This site on a YbjN domain-containing protein from Actinomycetes poses a mixed chemical problem. Its helices offer leucines and phenylalanines to be shielded from water, while neighboring loops and strands present charged side chains and exposed backbone that need polar partners. A minibinder has to serve both in one pose.

The target sequence is MSAVEVLRAYLVDNEIEHEEIGETSFSLTLPGEKKLQTPVRLDVGSHALGVHAFVCRNPDENHARVYRWLLERNLRMYAVSFAVDRTGDIYLEARLPLSAVEPDELDRILGSVLANADESFNAILELGFASSIRKEWEWRISRGESTRNLEAFRGWLEA

The starting binder, 83 residues long, is MKFSPKEFRKRTAKAYLKMIKDGELENYAFLNAMFGGPIDFSEIKKLLKEKDYKKLKSYLKKIFNSGKLADEVLEELKKYLNQ

Predicted starting complex, target first:
């Protein structure tokens, strides 16, 4: 079977909704516990499958600290890496040879994308969106609104 | 890897169900919007109140990217709403 056929069968067999783009590309969105939606593009090239997952828009601030955190995290992730594009948006990227395109490896790669996108959510928010997080905390406190969504940040917000 | 995408999606379905029952989904979605995600969960409260299970199933299927998980969550929501 071609790599495209293997990938299509994997997505269908696992009941993963997707859109096909042209003959060799797939678009899908996967859920998470913290990062609730992760858009993913899968591109079957002549030598490799490219995996491209949107993590977040260009952070508001502390870019050097965000990028250092991402680079240090890259050392420990299975087969994926954080990357920053020309506009400053952050992605998780992988490329795997077509000979490695089979159900078990697709499972491992997509699992790695999802786990790392989800596990980076709070860290990137705290570092790159700190001012907006504090503004939201102060607004919710002042109005008696729930702060449950900000519990992960309570330690530094109350320090 | 601690879990496959299948196990991860199951955990996500449980988390969404809890957020819906607690009335907190929109608050968590706000953090995701800050991140740049095109997420609009405001309709879920209306669909729950109207008990429009057909539209709710379609909405959940889109969220979980799984018809099976959408059905499982929908059945739990039906029990919750019909107590």

Every structure and binding effect here comes from computation, not experiment. Each candidate is compared with the template, the best design so far, and mutations always refer to the binder.

## Candidate 1: the second helix

N27Y/Y28T ranks far worse than the starting design. In the template, Asn27 hydrogen-bonds to target Arg140, and Tyr28 to the backbone of target Arg148, with both lying against target Asn149. The candidate cannot be placed reliably, but a bulky ring at 27 and a short side chain at 28 plausibly disrupt this polar fit.

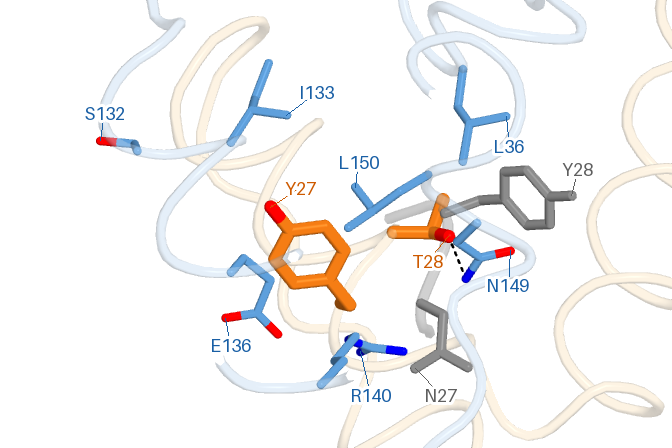
N27Y/Y28T near target Glu136, Arg140 and Asn149, with old side chains gray, new ones orange and target residues blue. Dashes in these pictures mark polar contacts in a single prediction; the text follows the consensus of the predictions, so the two can differ.

## Candidate 2: the N-terminus and fourth helix

F3Y/K61M is computed to be strongly unfavorable. Binder Phe3 only grazes target Ala115, whereas Lys61 forms a salt bridge with target Glu17, which methionine cannot do. That lost charge is a reasonable suspect, although no dependable pose emerges to check it.

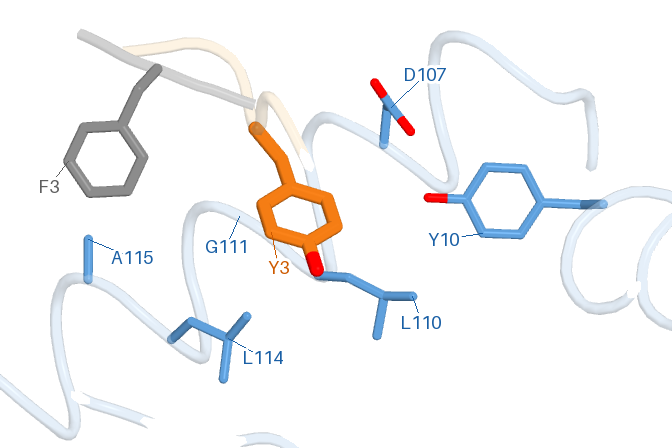
F3Y, overlaid on the template's pose, near target Asp107, Gly111 and Ala115.

## Candidate 3: a proline and a methionine

P5A/M34Y is expected to hurt badly. Binder Pro5 sits against target Asp107, Leu110 and Gly111, and Met34 lies among target Leu125, Phe129, Ser132 and Ile133. Alanine offers less surface, and a rigid tyrosine may not fit where methionine bends. The pose is too uncertain to tell.

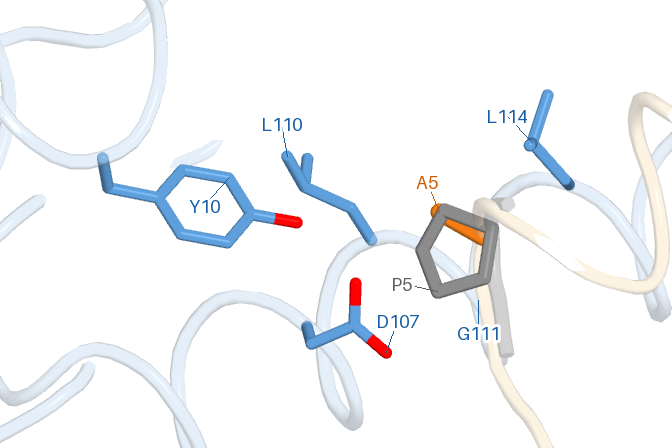
P5A beside target Asp107, Leu110 and Gly111.

## Candidate 4: three separate segments

With F3Y/N27S/N65E, the design ranks much worse. Tyr3 gains contact from target Ile16 across to Leu114, and Ser27 preserves the hydrogen bond to target Arg140. However, Glu65 loses asparagine's hydrogen bonds to the backbone of target Glu17 and Thr29. Glutamate's side chain cannot donate them and brings negative charge beside Glu17, which may outweigh the gains.

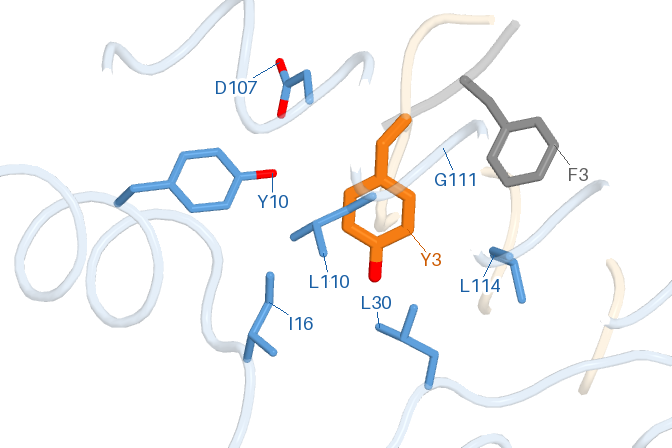
F3Y near target Ile16, Asp107 and Leu114, with the old binder overlaid on the new pose.

## Candidate 5: charged side chains

F8E/M34R/K62R is computed to be very unfavorable and leaves the binding mode unresolved. Binder Phe8 normally covers target Leu114 near Asp118, and Met34 occupies the greasy patch around target Phe129. Charges at either position would probably be costly to strip of water. K62R is conservative, at a position that only brushes target Gln37.

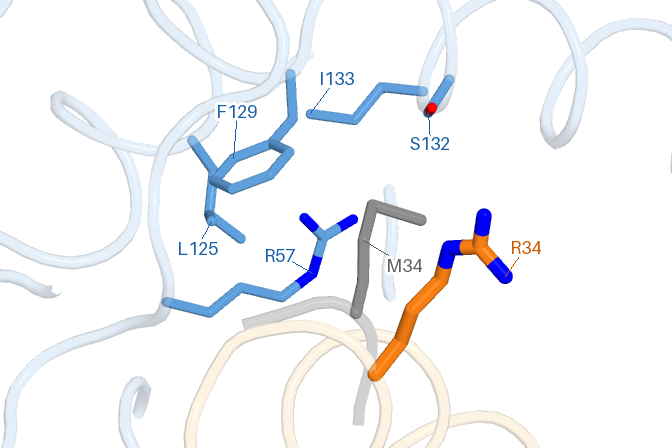
M34R among target Leu125, Phe129 and Ile133.

## Candidate 6: positions 15 and 24

A15I/E24M ranks far below the template. Binder Glu24 hydrogen-bonds to target Ser146 and lies along Arg148, a setting suited to a carboxylate. Methionine would give up that bond, while isoleucine adds bulk where Ala15 just reaches target Glu33. Without a trustworthy pose, either could be responsible.

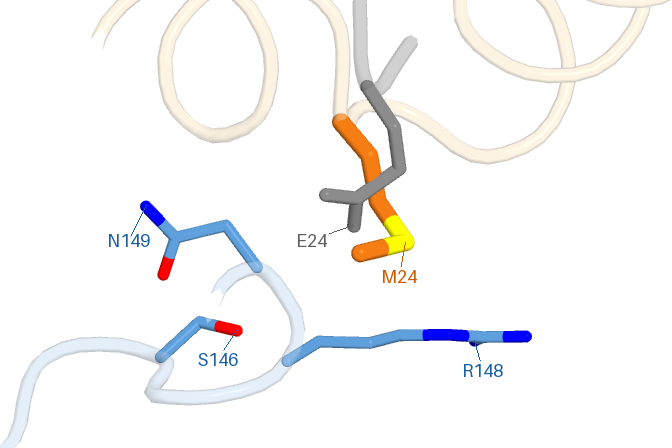
E24M beside target Ser146, Arg148 and Asn149.

## Candidate 7: two aromatic residues

Y28S/F35K is expected to hurt greatly. Serine is probably too short to reproduce Tyr28's bond to the target Arg148 backbone. Binder Phe35 is enclosed by target Val55, Cys56, Phe121, Ile124, Leu125 and Phe129, poor company for a lysine's charge. These remain inferences, since the candidate finds no convincing placement.

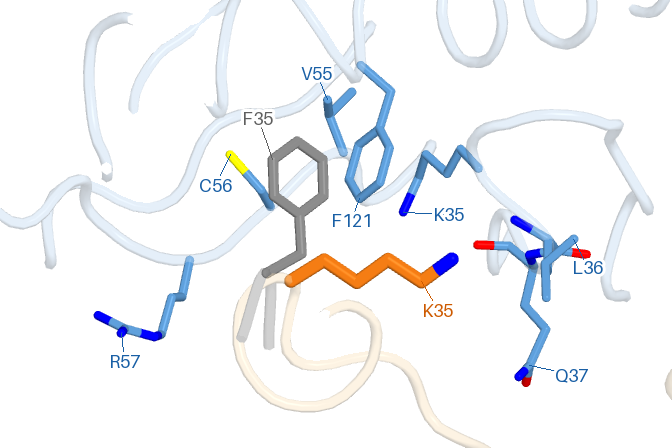
F35K near target Val55, Cys56 and Phe121.

## Candidate 8: the first two helices

R9N/T12Y/Y28W ranks much worse. Asn9 loses arginine's hydrogen bonds to the backbone of target Asn14 and Glu15, and hardly reaches Pro31. Trp28 stays against target Asn149 but drops the bond to Arg148. Tyr12 extends to target Glu33 and Leu114, yet the added surface apparently does not compensate.

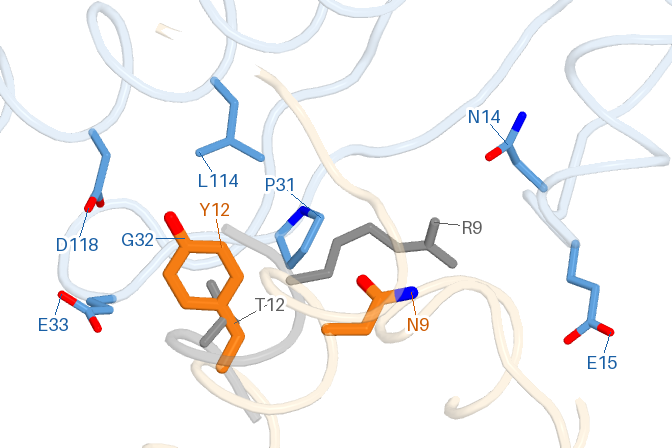
T12Y and R9N near target Asn14, Glu15, Pro31 and Leu114.

## Candidate 9: longer polar side chains

The computed effect of T12R/N32Q is strongly unfavorable. Binder Asn32 hydrogen-bonds to the backbone of target Lys34 and Leu36, a geometry that one extra methylene could spoil. Arginine may also crowd the spot where Thr12 meets target Pro31 and Gly32. No reliable complex is available to separate these possibilities.

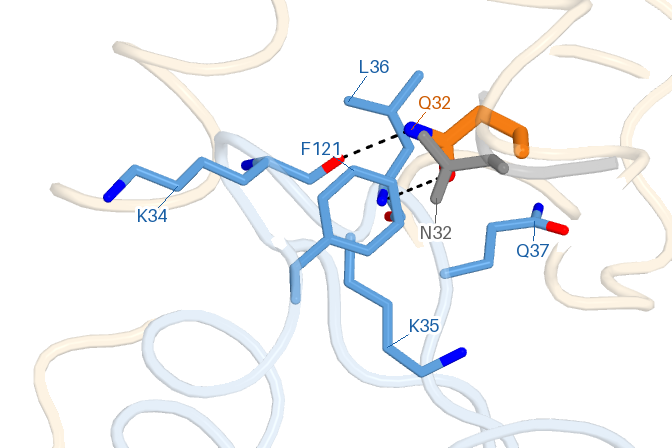
N32Q beside target Lys34, Lys35 and Leu36.

## Candidate 10: positions 1, 35 and 63

M1E/F35R/I63A ranks far worse, and its pose is uncertain. Binder Met1 has no stable contact to lose, and Ile63 bonds to target Gln37 through its backbone, which alanine retains. Suspicion therefore falls on Arg35, which, like lysine earlier, would bring charge into the hydrophobic pocket by target Phe121.

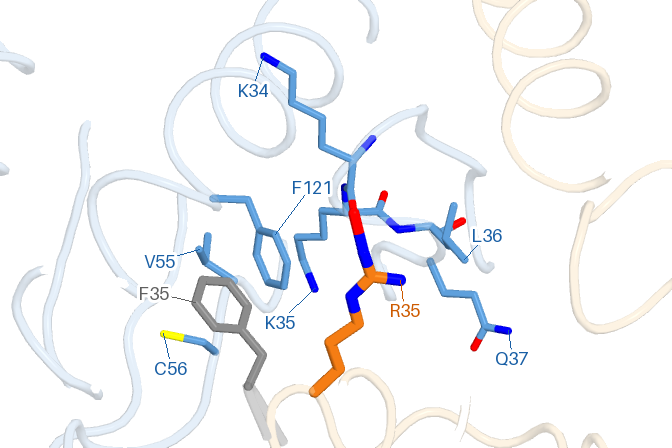
F35R near target Val55, Cys56 and Phe121.

## Candidate 11: positions 1, 24 and 41

M1I/E24Y/F41A is expected to hurt considerably. The change at the loose N-terminus looks mild, but the others remove the carboxylate beside target Ser146 and the ring against target Leu36. Both losses are plausible causes, and the prediction gives no firm arrangement to inspect.

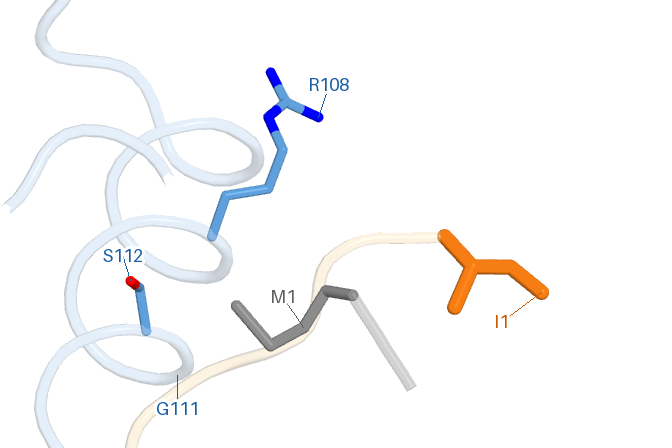
M1I, overlaid on the template's pose, near target Arg108, Gly111 and Ser112.

## Candidate 12: positions 3, 35 and 39

F3Y/F35A/I39L ranks better and becomes the template. Ala35 keeps the backbone hydrogen bond with target Arg57 and still touches Phe121 and Phe129, so the pocket evidently does not need a whole ring. Tyr3 rests on target Gly111 and Ala115, and Leu39 meets target Leu36 instead of Gln37. Binder Met19 and Leu31 also gain target Leu36 and Phe153, respectively. No single mutation can be credited, and F3Y also appeared in poorly ranked candidates.

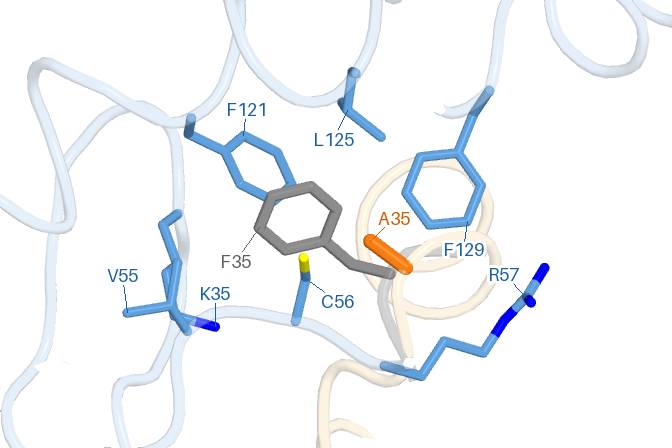
F35A near target Arg57, Phe121 and Phe129.

## Candidate 13: positions 8 and 35

F8M/A35W is computed to be highly unfavorable. Trp35 reaches target Leu125 as well as Phe121 and Phe129, but its backbone bond with Arg57 disappears, suggesting that the indole pushes the main chain away. Met8 keeps target Leu114 while trading Ala115 for Gly32 and Asp118, and may share the blame.

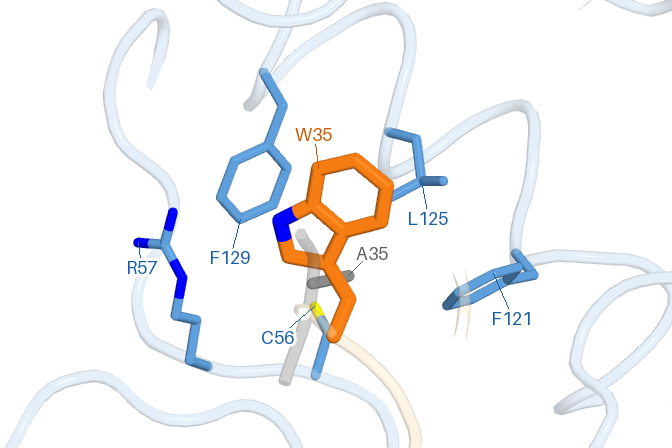
A35W near target Arg57, Phe121, Leu125 and Phe129.

## Candidate 14: positions 16 and 30

Y16T/F30E is expected to help, and both mutations are carried forward. Binder Phe30 lay against target Glu136, while Glu30 forms a salt bridge with target Arg140, perhaps enough to offset the nearby like charge. Thr16 gives up tyrosine's hydrogen bonds to target Leu36 and Gln37 and makes no lasting contact, so the contacts do not explain any benefit there.

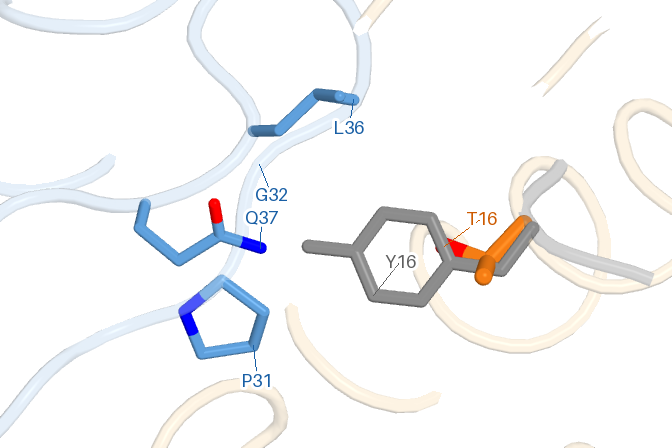
Y16T near target Leu36 and Gln37.

## Candidate 15: the N-terminus and first helix

M1Q/R9F is computed to be favorable and supplies the next template. Phe9 exchanges arginine's hydrogen bonds for a hydrophobic seat among target Ile16, Leu30, Pro31 and Leu114. Asn9 lost the same bonds without that return, so covering this patch plausibly matters. Gln1 also settles against target Gly111, and binder Lys62 gains a salt bridge with target Glu19, leaving the credit uncertain.

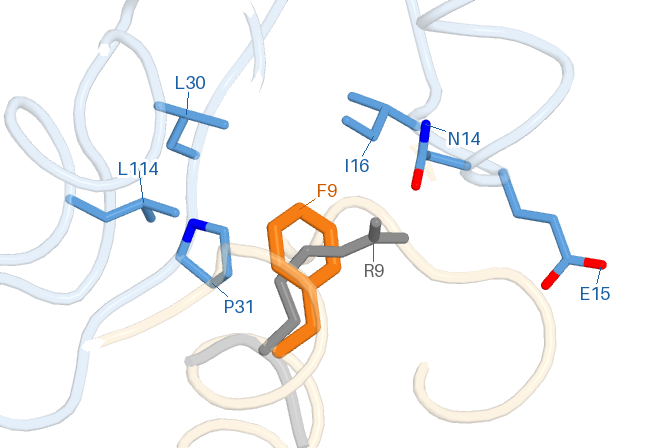
R9F among target Ile16, Leu30, Pro31 and Leu114.

## Candidate 16: a proline and a serine

A15P/G36S ranks far worse. Pro15 keeps alanine's contact with target Glu33, and Ser36 adds a hydrogen bond to target Lys35, but binder Phe9 loses target Leu114. Proline probably distorts the first helix, and replacing Gly36 may restrict the loop after the second.

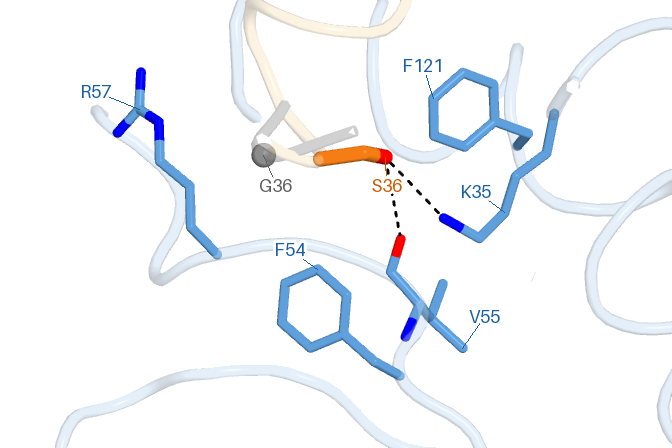
G36S near target Lys35, Phe54 and Arg57.

## What this target wants

The best design is candidate 15, which carries M1Q/F3Y/R9F/Y16T/F30E/F35A/I39L. It ranks far better than the start and has a confidently predicted interface.

Its sequence is QKYSPKEFFKRTAKATLKMIKDGELENYAELNAMAGGPLDFSEIKKLLKEKDYKKLKSYLKKIFNSGKLADEVLEELKKYLNQ

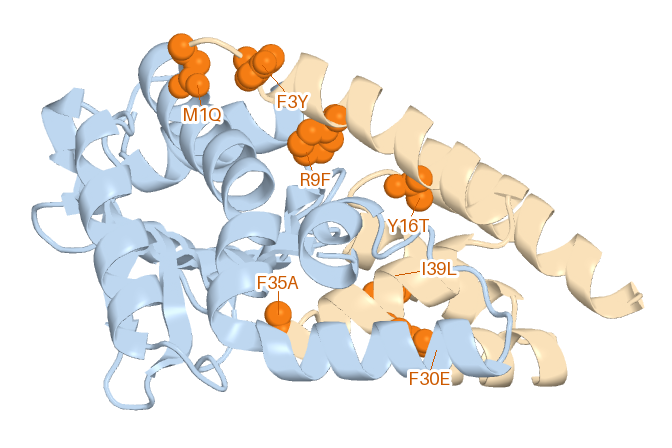
The final complex, with the target pale blue, the binder pale orange and side chains that differ from the start as orange spheres.

The predictions favor two hydrophobic anchors, although every mutation was tested alongside others. On the binder's first helix, Pro5, Phe8 and Phe9 cover the surface around target Leu114. On the second, Leu31, Met34 and Ala35 meet the patch formed by target Phe121, Leu125 and Phe129. A small nonpolar residue suffices at 35, where the backbone pairs with target Arg57.

Around these anchors, the models favor precisely placed polar groups. Binder Asn32 and Asn65 bond to exposed target backbone, as does Tyr28. Acidic residues at binder positions 22, 24 and 30 and Asn27 face target Arg148, Ser146 and Arg140, while binder Lys61 and Lys62 pair with target Glu17 and Glu19.

The predictions argue against charge at binder positions 8, 34 or 35, tryptophan at 35, and proline in the middle of the first helix. They also discourage replacing the hydrogen-bonding side chains at 24, 28, 32 and 65, even when the substitute looks similar.